The target is a tail fiber assembly protein from Paenibacillus, possibly just one domain of it.

Target sequence: MSKIGPKVYYRKTTGEVIYITSQVESPWAVETTKEQDMGFYPQLKGFDPEQVDVLKLEFDKYTEDFTRAKSYWVNPDTGKLEFAYVDTGESKPDYQAPLTEQVSDLKARQDSTEAALLALMDVTKA

Starting binder, a 91-residue minibinder: SSEKKEEYIALLKEIIEVIEAHSGELKISEIKREAMEYLEDYDLDDEIYEAVEDIFEEMEELKKRKDEKELENKIQDLINNMKVNLKKESQ

In silico complex, binder last:
């Protein structure tokens, strides 16, 4: 059984997402190349390969973000996938880093603070 | 074995043909029925049969929820992946 994450095809200059391939879990799942994908998908036809980039995602990584977001793009300055979760009614969405990563980062910082506090408490007992 | 590889290649070809014959009209029930009939001709691991059935069940669920864009993309992704696999296994 093979697991292959989604691929995000986007315009290099604007970060506009053109097509996202589905993640695949099957006995016959294989990695596909940019050339193979651009030759197959109707959504990618008509683009010069130099106009398009691809961002390969890990299997299952951003499923919740994709479900919750109103829109998304690949920030052309960072090359990272960003999400807008709220419709502000404005022409430019409020893109930010994935909320799932932001929550994970905050949790890690909280755990580090708690570990440091426990270490300080242990030293004062000695 | 070479016999298992030949059966696998034949299975991929038949499934691709069934999917392409019906995908333009989103006839998931017909695709599933014909593909499962082809699977009956093969002596493959139960995991393979379950995986094929699970894929078609997901497609039926998408159609039931009227997620037609996602369903079309899923079918495209499956066809592309199977064709690339078929080309790889045939070399």
């Amino acid at each position: 059984m093979s697991k292959i994450g989604p691929k995000v095809y986007y315009r290099k200059t604007t970060g506009e997402v053109i097509y996202i391939t589905s993640q695949v879990e099957s006995p016959w799942a294989v990695e596909t190349t940019k050339e193979q994908d651009m030759g197959f998908y109707p959504q990618l036809k008509g683009f010069d390969p130099e106009q398009v980039d691809v961002l390969k995602l890990e299997f299952d990584k951003y499923t919740e973000d994709f479900t919750r977001a109103k829109s998304y793009w690949v920030n052309p300055d960072t090359g990272k996938l960003e999400f807008a979760y709220v419709d502000t009614g404005e022409s430019k969405p409020d893109y930010q880093a994935p909320l799932t990563e932001q929550v994970s980062d905050l949790k890690a910082r909280q755990d580090s603070t708690e570990a440091a506090l426990l270490a300080l408490m242990d030293v004062t007992k000695a | 074995s070479s016999e298992k590889k030949e059966e696998y290649i034949a299975l991929l070809k038949e499934i691709i043909e069934v999917i392409e014959a019906h995908s333009g009209e989103l006839k998931i029930s017909e695709i599933k029925r014909e593909a499962m009939e082809y699977l009956e001709d093969y002596d493959l691991d139960d995991e393979i049969y379950e995986a094929v059935e699970d894929i078609f069940e997901e497609m039926e669920e998408l159609k039931k929820r009227k997620d037609e864009k996602e369903l079309e993309n899923k079918i495209q992704d499956l066809i592309n992946n199977m064709k690339v696999n078929l080309k790889k296994e045939s070399q």

Every structure and outcome here comes from computation, not from experiment.

Does D77E impair predicted binding? The binder's D77, on helix 4, hydrogen-bonds to target Y19, S22 and Y41 and rests against T21. Yes, severely: the model no longer finds a reliable pose. The charge is unchanged, so the extra length probably suits this tight spot poorly. The starting design remains the baseline.

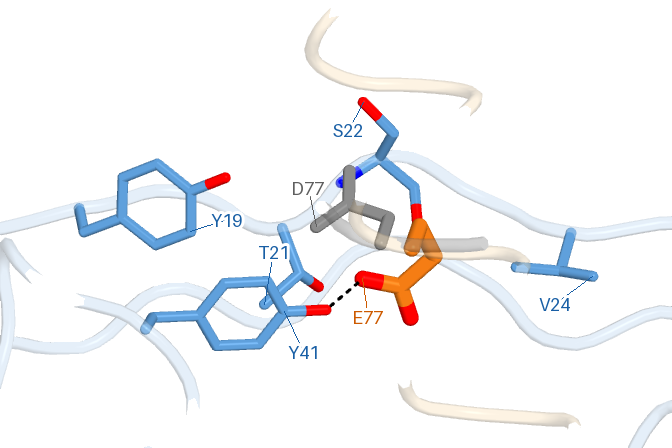
D77E near target Y19, T21, S22, V24 and Y41, with the old side chain gray, the new one orange and target residues blue. Here and below, any dashes link polar atoms that lie close in one sampled model; the description keeps to bonds found in a majority of the models.

Would K88E loosen the modelled grip? K88, further along helix 4, has no steady contact with the target. No, the grip stays about the same. E88 only grazes target V30 and E31, probably too lightly for its charge to matter, and it is not kept.

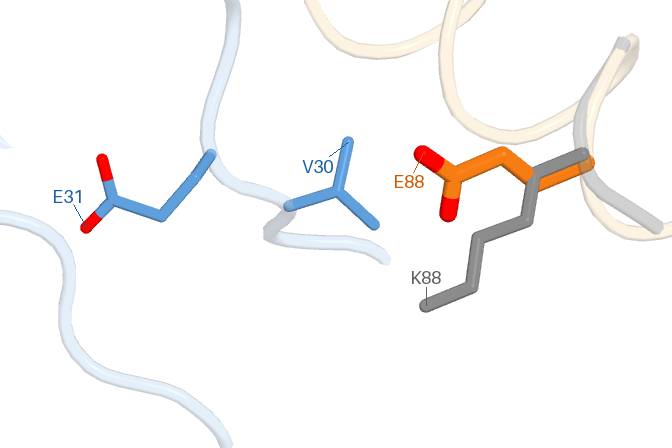
K88E beside target V30 and E31.

Is the I79H and V84N variant predicted to bind more strongly than the baseline? On helix 4, I79 packs against target F40, and V84 against target V30, T32 and Q36. No, far more weakly, with no dependable pose. Both substitutions put polar groups where hydrocarbon did the packing, and either could be responsible.

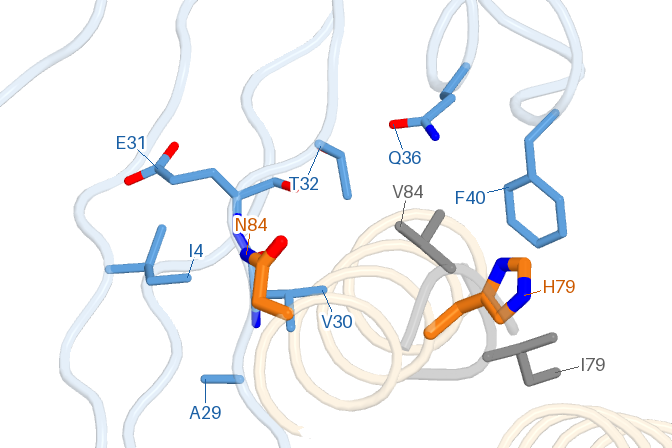
V84N and I79H laid onto the baseline's pose, near target V30, T32, Q36 and F40.

Would you expect N80P to give a stronger or weaker binder? N80, within helix 4, hydrogen-bonds to target D37 and Y41 and lies against F40 and Y41. Much weaker, in the model, which cannot settle on a pose. Proline lacks the backbone NH a helix needs, so it likely distorts the main binding helix.

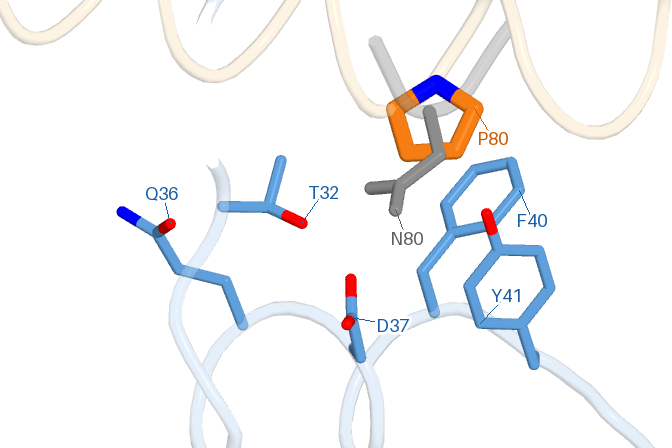
N80P near target D37, F40 and Y41.

Do N73L, D77M, N80W and N81M together impair predicted binding? The old residues line helix 4 and hydrogen-bond to the target: N73 to Y19 and Q43, D77 to Y19, S22 and Y41, N80 to D37 and Y41, and N81 to the V30 backbone. Yes, badly, and no convincing complex emerges. Stripping out polar contacts while adding bulk may be too much at once.

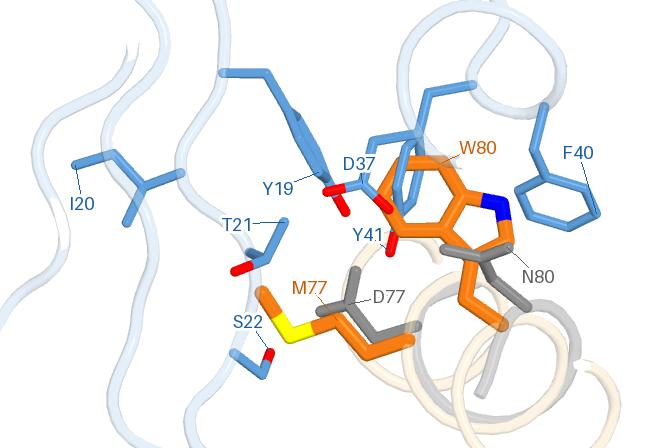
D77M and N80W laid onto the baseline's pose, near target Y19, S22, D37, F40 and Y41.

Would the N80Q variant lose its modelled grip? This again replaces the asparagine that bonds to target D37 and Y41. No, the grip tightens. Q80 gives up the Y41 hydrogen bond but keeps the one to D37, still packs on F40 and Y41, and reaches the backbone of target Q36. Its extra reach probably helps. Elsewhere, binder Y8 switches from packing on target W28 to hydrogen-bonding with it. N80Q joins the baseline.

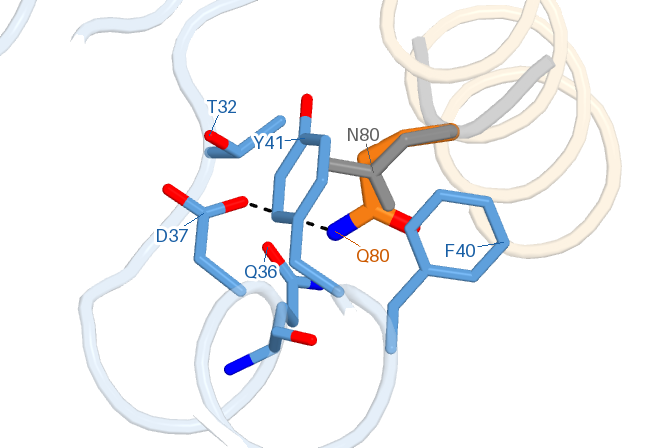
N80Q among target Q36, D37, F40 and Y41.

Is Q76M predicted to be stronger than this baseline? Q76, on helix 4, leans on target Y41. No, far weaker. M76 spreads across target F40, Y41 and P42, which looks favorable, while binder Y8 loses its bond to target W28. The local contacts do not explain so large a drop.

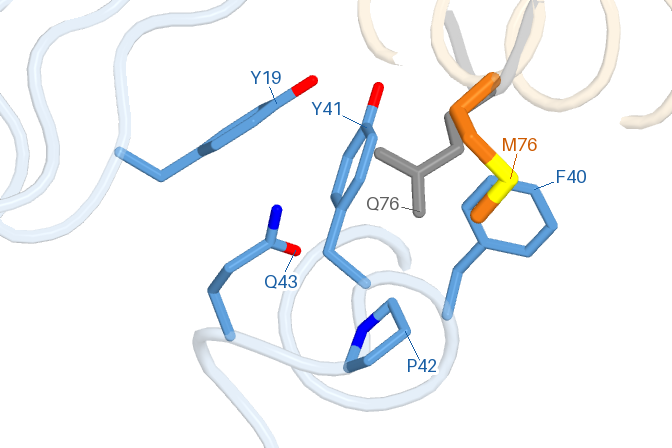
Q76M beside target F40, Y41 and P42.

With K74Y, would you expect stronger or weaker binding? K74, on helix 4, just brushes target S22. Neither; the prediction is comparable to before. Y74 makes no steady contact. Binder E47 gains contacts with target M1 and P27 while binder Y8 and I15 lose theirs with W28, changes that may cancel. The baseline stands.

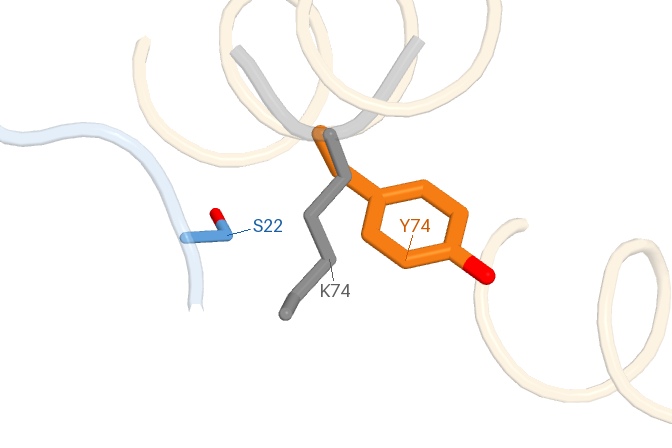
K74Y near target S22.

Do L12M and D77S impair predicted binding? L12, on helix 1, packs on target W28, and D77 bonds to target Y19, S22 and Y41. Yes, heavily. M12 still meets W28, and S77 bonds to Y41 and the S22 backbone but not to Y19. Binder V52 and L78 also slip off target P27 and W28, respectively. Looser packing there may contribute, though neither substitution is isolated.

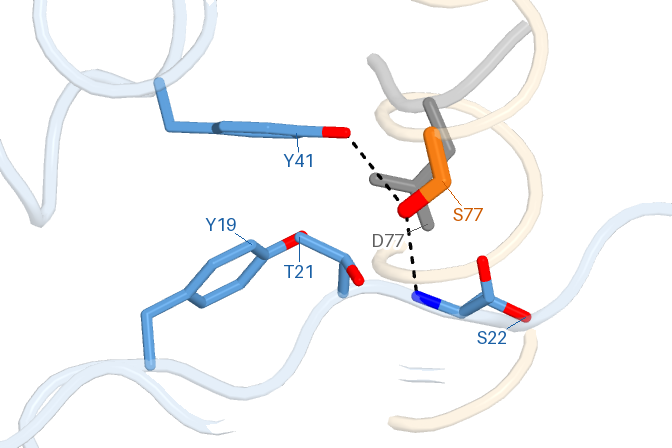
D77S near target Y19, T21, S22 and Y41.

Would I15L with M82F weaken the modelled grip? I15 on helix 1 and M82 on helix 4 both press against target W28. Yes, it loosens. F82 keeps that contact, but L15 does not, and binder Y8 and L12 lose theirs too. The pocket around the tryptophan seems sensitive to side-chain shape.

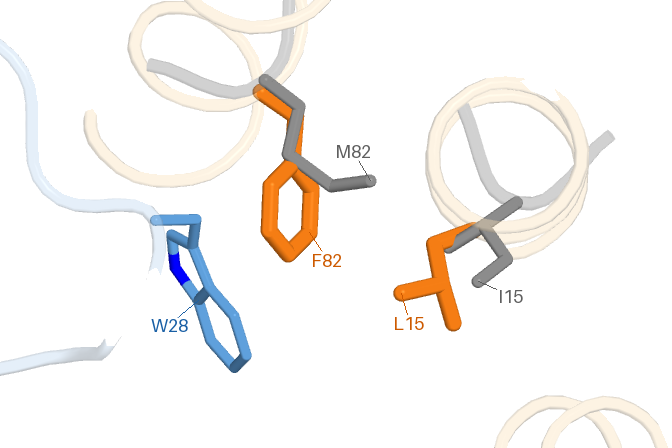
M82F and I15L around target W28.

Is a variant with A51G, D54L, Q80L and M82L predicted to beat the baseline? On helix 3, A51 touches target M1 and D54 has no steady partner. Q80 bonds to target Q36 and D37, and M82 packs on target W28. Yes, it comes out stronger. L80 packs on target T32, F40 and Y41, and L82 stays on W28. G51 only skims the target, and L54 makes no steady contact. The gain comes despite lost hydrogen bonds from binder positions 77, 80 and 81. Leucine plausibly suits the aromatic patch, but the credit cannot be divided. All four enter the baseline.

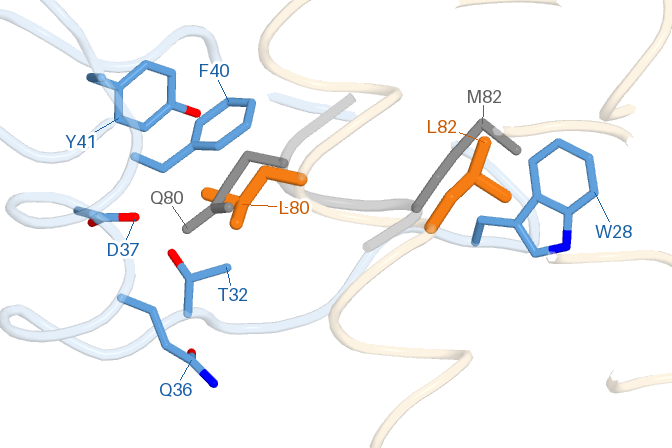
Q80L and M82L with target W28, T32, F40 and Y41.

Would you expect I28V, D77S, N85F and K88Q to strengthen or weaken binding? Binder I28, on helix 2, has no steady contact. D77 now bonds to target S22 and Y41, N85 on helix 4 bonds to the target W28 backbone, and K88 grazes target V30. The prediction is weaker. V28 and Q88 change little, and S77 bonds only to the S22 backbone. F85 packs on W28 and V30 but cannot supply asparagine's hydrogen bond, which may be part of the cost.

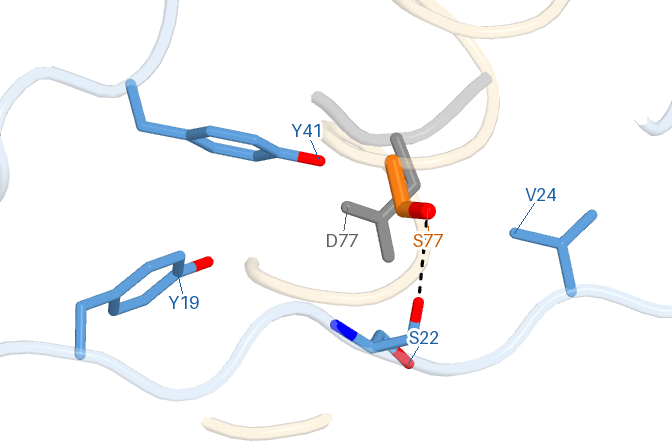
D77S near target Y19, S22, V24 and Y41.

Do Y8W, I15V, L80F and L82I impair predicted binding? Y8, I15 and L82 all contact target W28, while L80 sits on target T32, F40 and Y41. Yes, drastically, leaving no trustworthy pose. All four replacements are hydrophobic, so the trouble is probably their shape, with two patches remodelled at once.

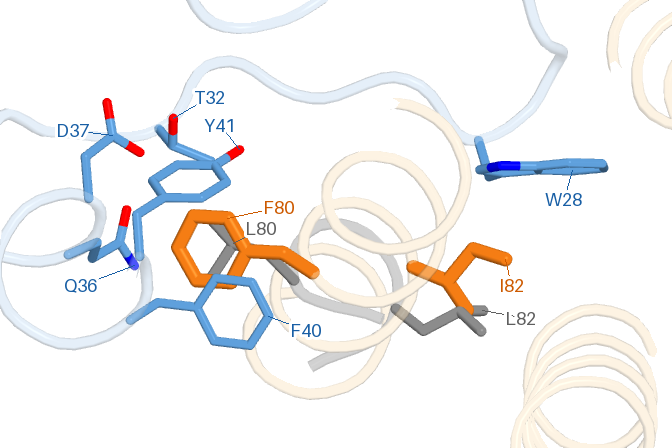
L80F and L82I near target W28, T32, F40 and Y41.

Would Q76M with N81S lose grip in the model? Q76 rests on target Y41, and N81 on target V30. Yes, the grip loosens. M76 again covers target F40, Y41 and P42, while the shorter S81 hardly reaches W28 and V30. That lost packing may matter, but Q76M also fared poorly alone.

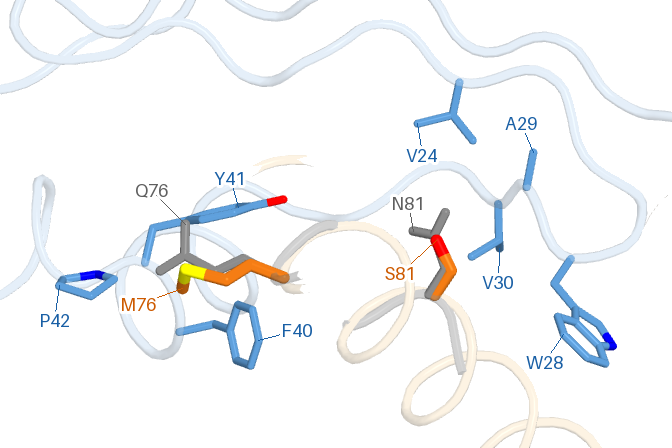
Q76M and N81S near target W28, V30, F40, Y41 and P42.

Is Y8L with N81S predicted to be stronger than the baseline? Y8, on helix 1, hydrogen-bonds to target W28, and N81 lies against target V30. No, far weaker, with no reliable placement on the target. Leucine cannot make tyrosine's bond and serine has less reach, so the pair may undermine two neighboring holds.

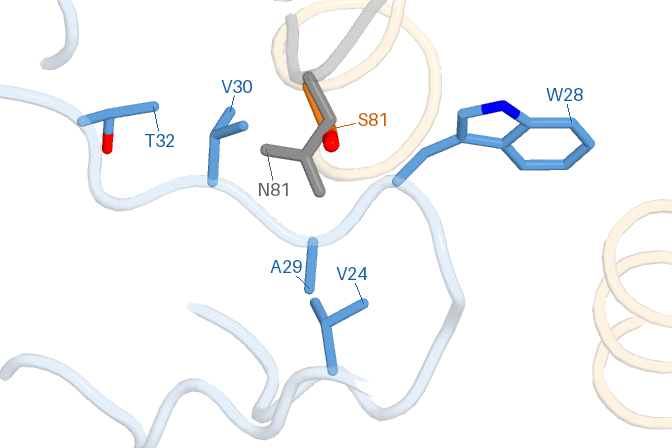
N81S near target W28, A29 and V30.

Would you expect stronger or weaker binding from K63E with K74Y? K63, on helix 3, has no steady target contact, and K74 brushes target Q23. Weaker, the model says. E63 makes no steady contact either, and Y74 forms a backbone hydrogen bond with target S22. Binder E47 and L54 gain contacts with target M1, while I15 and L78 come off W28, perhaps a poor trade. K74Y alone was neutral on an earlier baseline, which casts some suspicion on K63E.

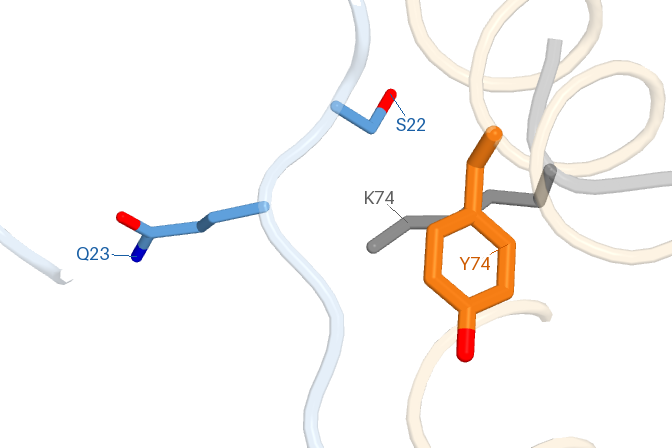
K74Y beside target S22 and Q23.

Do I55S, K74H, L80V and V84M impair predicted binding? I55, on helix 3, packs on target S26 and W28. K74 grazes target Q23, L80 covers target T32, F40 and Y41, and V84 meets target V30. Yes, greatly, and the pose becomes uncertain. Shrinking residues 55 and 80 could leave gaps at both aromatic patches, although any of the four might contribute.

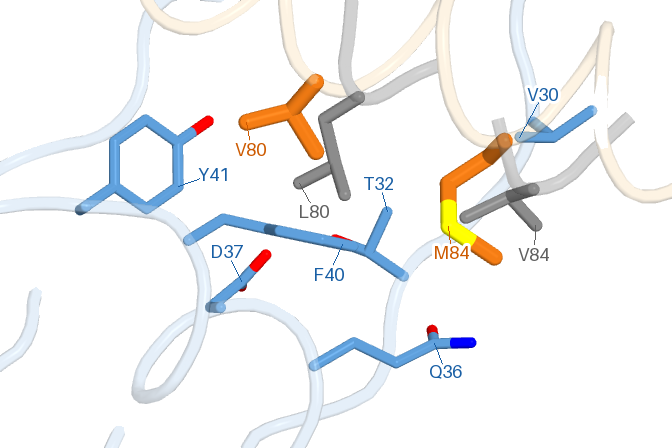
L80V and V84M near target V30, T32, F40 and Y41.

Would Q76M with D77A loosen the modelled grip? Q76 packs on target Y41, and D77 bonds to target S22 and Y41. No, it tightens. M76 covers target F40, Y41 and P42, and A77 makes only light contact. Binder E70 and K74 now bond to S22, with K74 also reaching the target Q23 backbone. Since both earlier Q76M variants were predicted weaker, alanine may let the helix settle so that methionine pays off, though D77A is not tested alone. Both are carried forward.

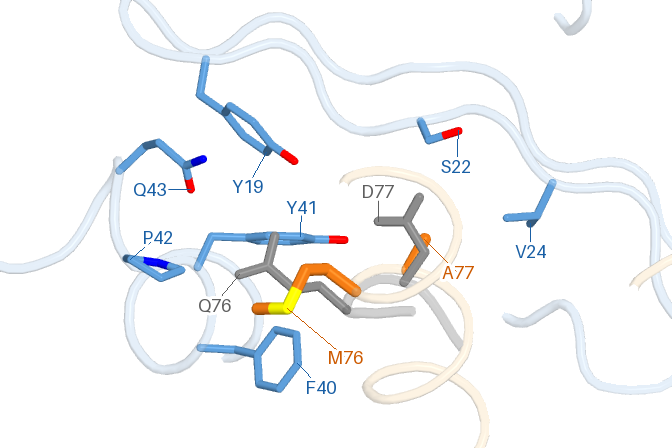
Q76M and D77A near target S22, V24, F40, Y41 and P42.

Is K63E alone predicted to be stronger than the baseline? K63 still has no steady contact with the target. No, far weaker. E63 has none either, yet binder Y8 and N85 lose their hydrogen bonds to target W28. The charge reversal may act indirectly, but the contacts do not show how. It is not kept.

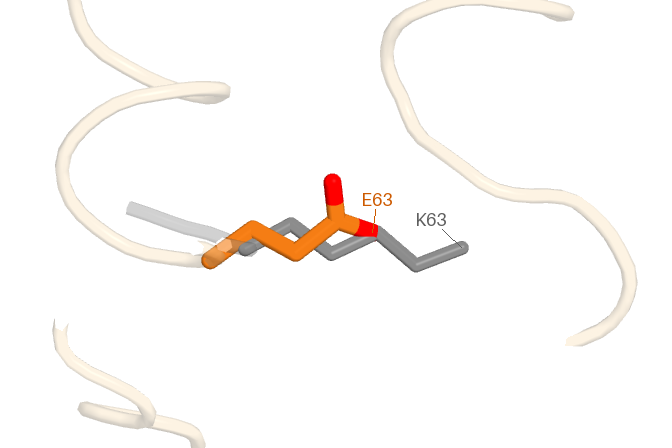
K63E, with no target residue close enough to be drawn.

The best design overall carries A51G, D54L, Q76M, D77A, N80L and M82L. It has a confidently modelled interface and is predicted to bind far better than the start.

Final sequence: SSEKKEEYIALLKEIIEVIEAHSGELKISEIKREAMEYLEDYDLDDEIYEGVELIFEEMEELKKRKDEKELENKIMALILNLKVNLKKESQ

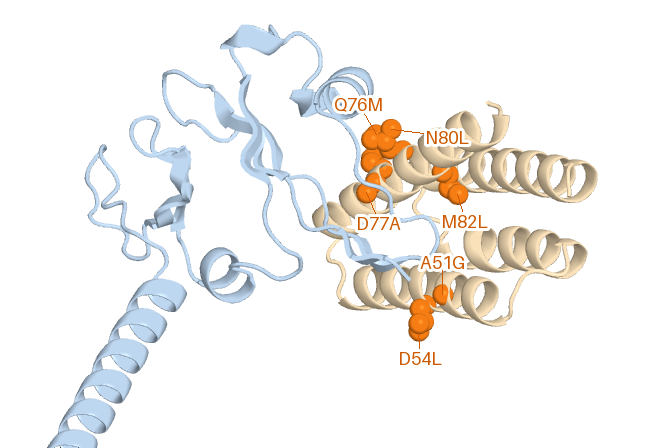
The final complex, with the target pale blue, the binder pale orange and side chains that differ from the start as orange spheres.

The predictions favor a binder that holds two aromatic features of this target. Target W28 sits in a pocket of aliphatic side chains, formed by binder L12, I15, V52, I55, L78 and L82, with hydrogen bonds from Y8 and N85. Target F40 and Y41 are covered by medium-sized hydrophobic residues, binder M76, I79 and L80, though methionine at 76 is favored only alongside alanine at 77. Between the patches, binder N81 and V84 hold target V30. Polar residues suit the edge, where binder E70, N73 and K74 bond to target Y19, S22 and Q23.

The predictions argue against proline within helix 4, a longer acid at 77, and glutamate at 63 despite its distance from the target. Variants that put polar residues at 55, 79 or 84, serine at 77 or 81, or aromatics at 80, 82 or 85 also fare poorly, though always in combination with other substitutions. Extra contacts alone do not ensure better predicted binding, and most weaker variants that keep a pose lose some hold on target W28.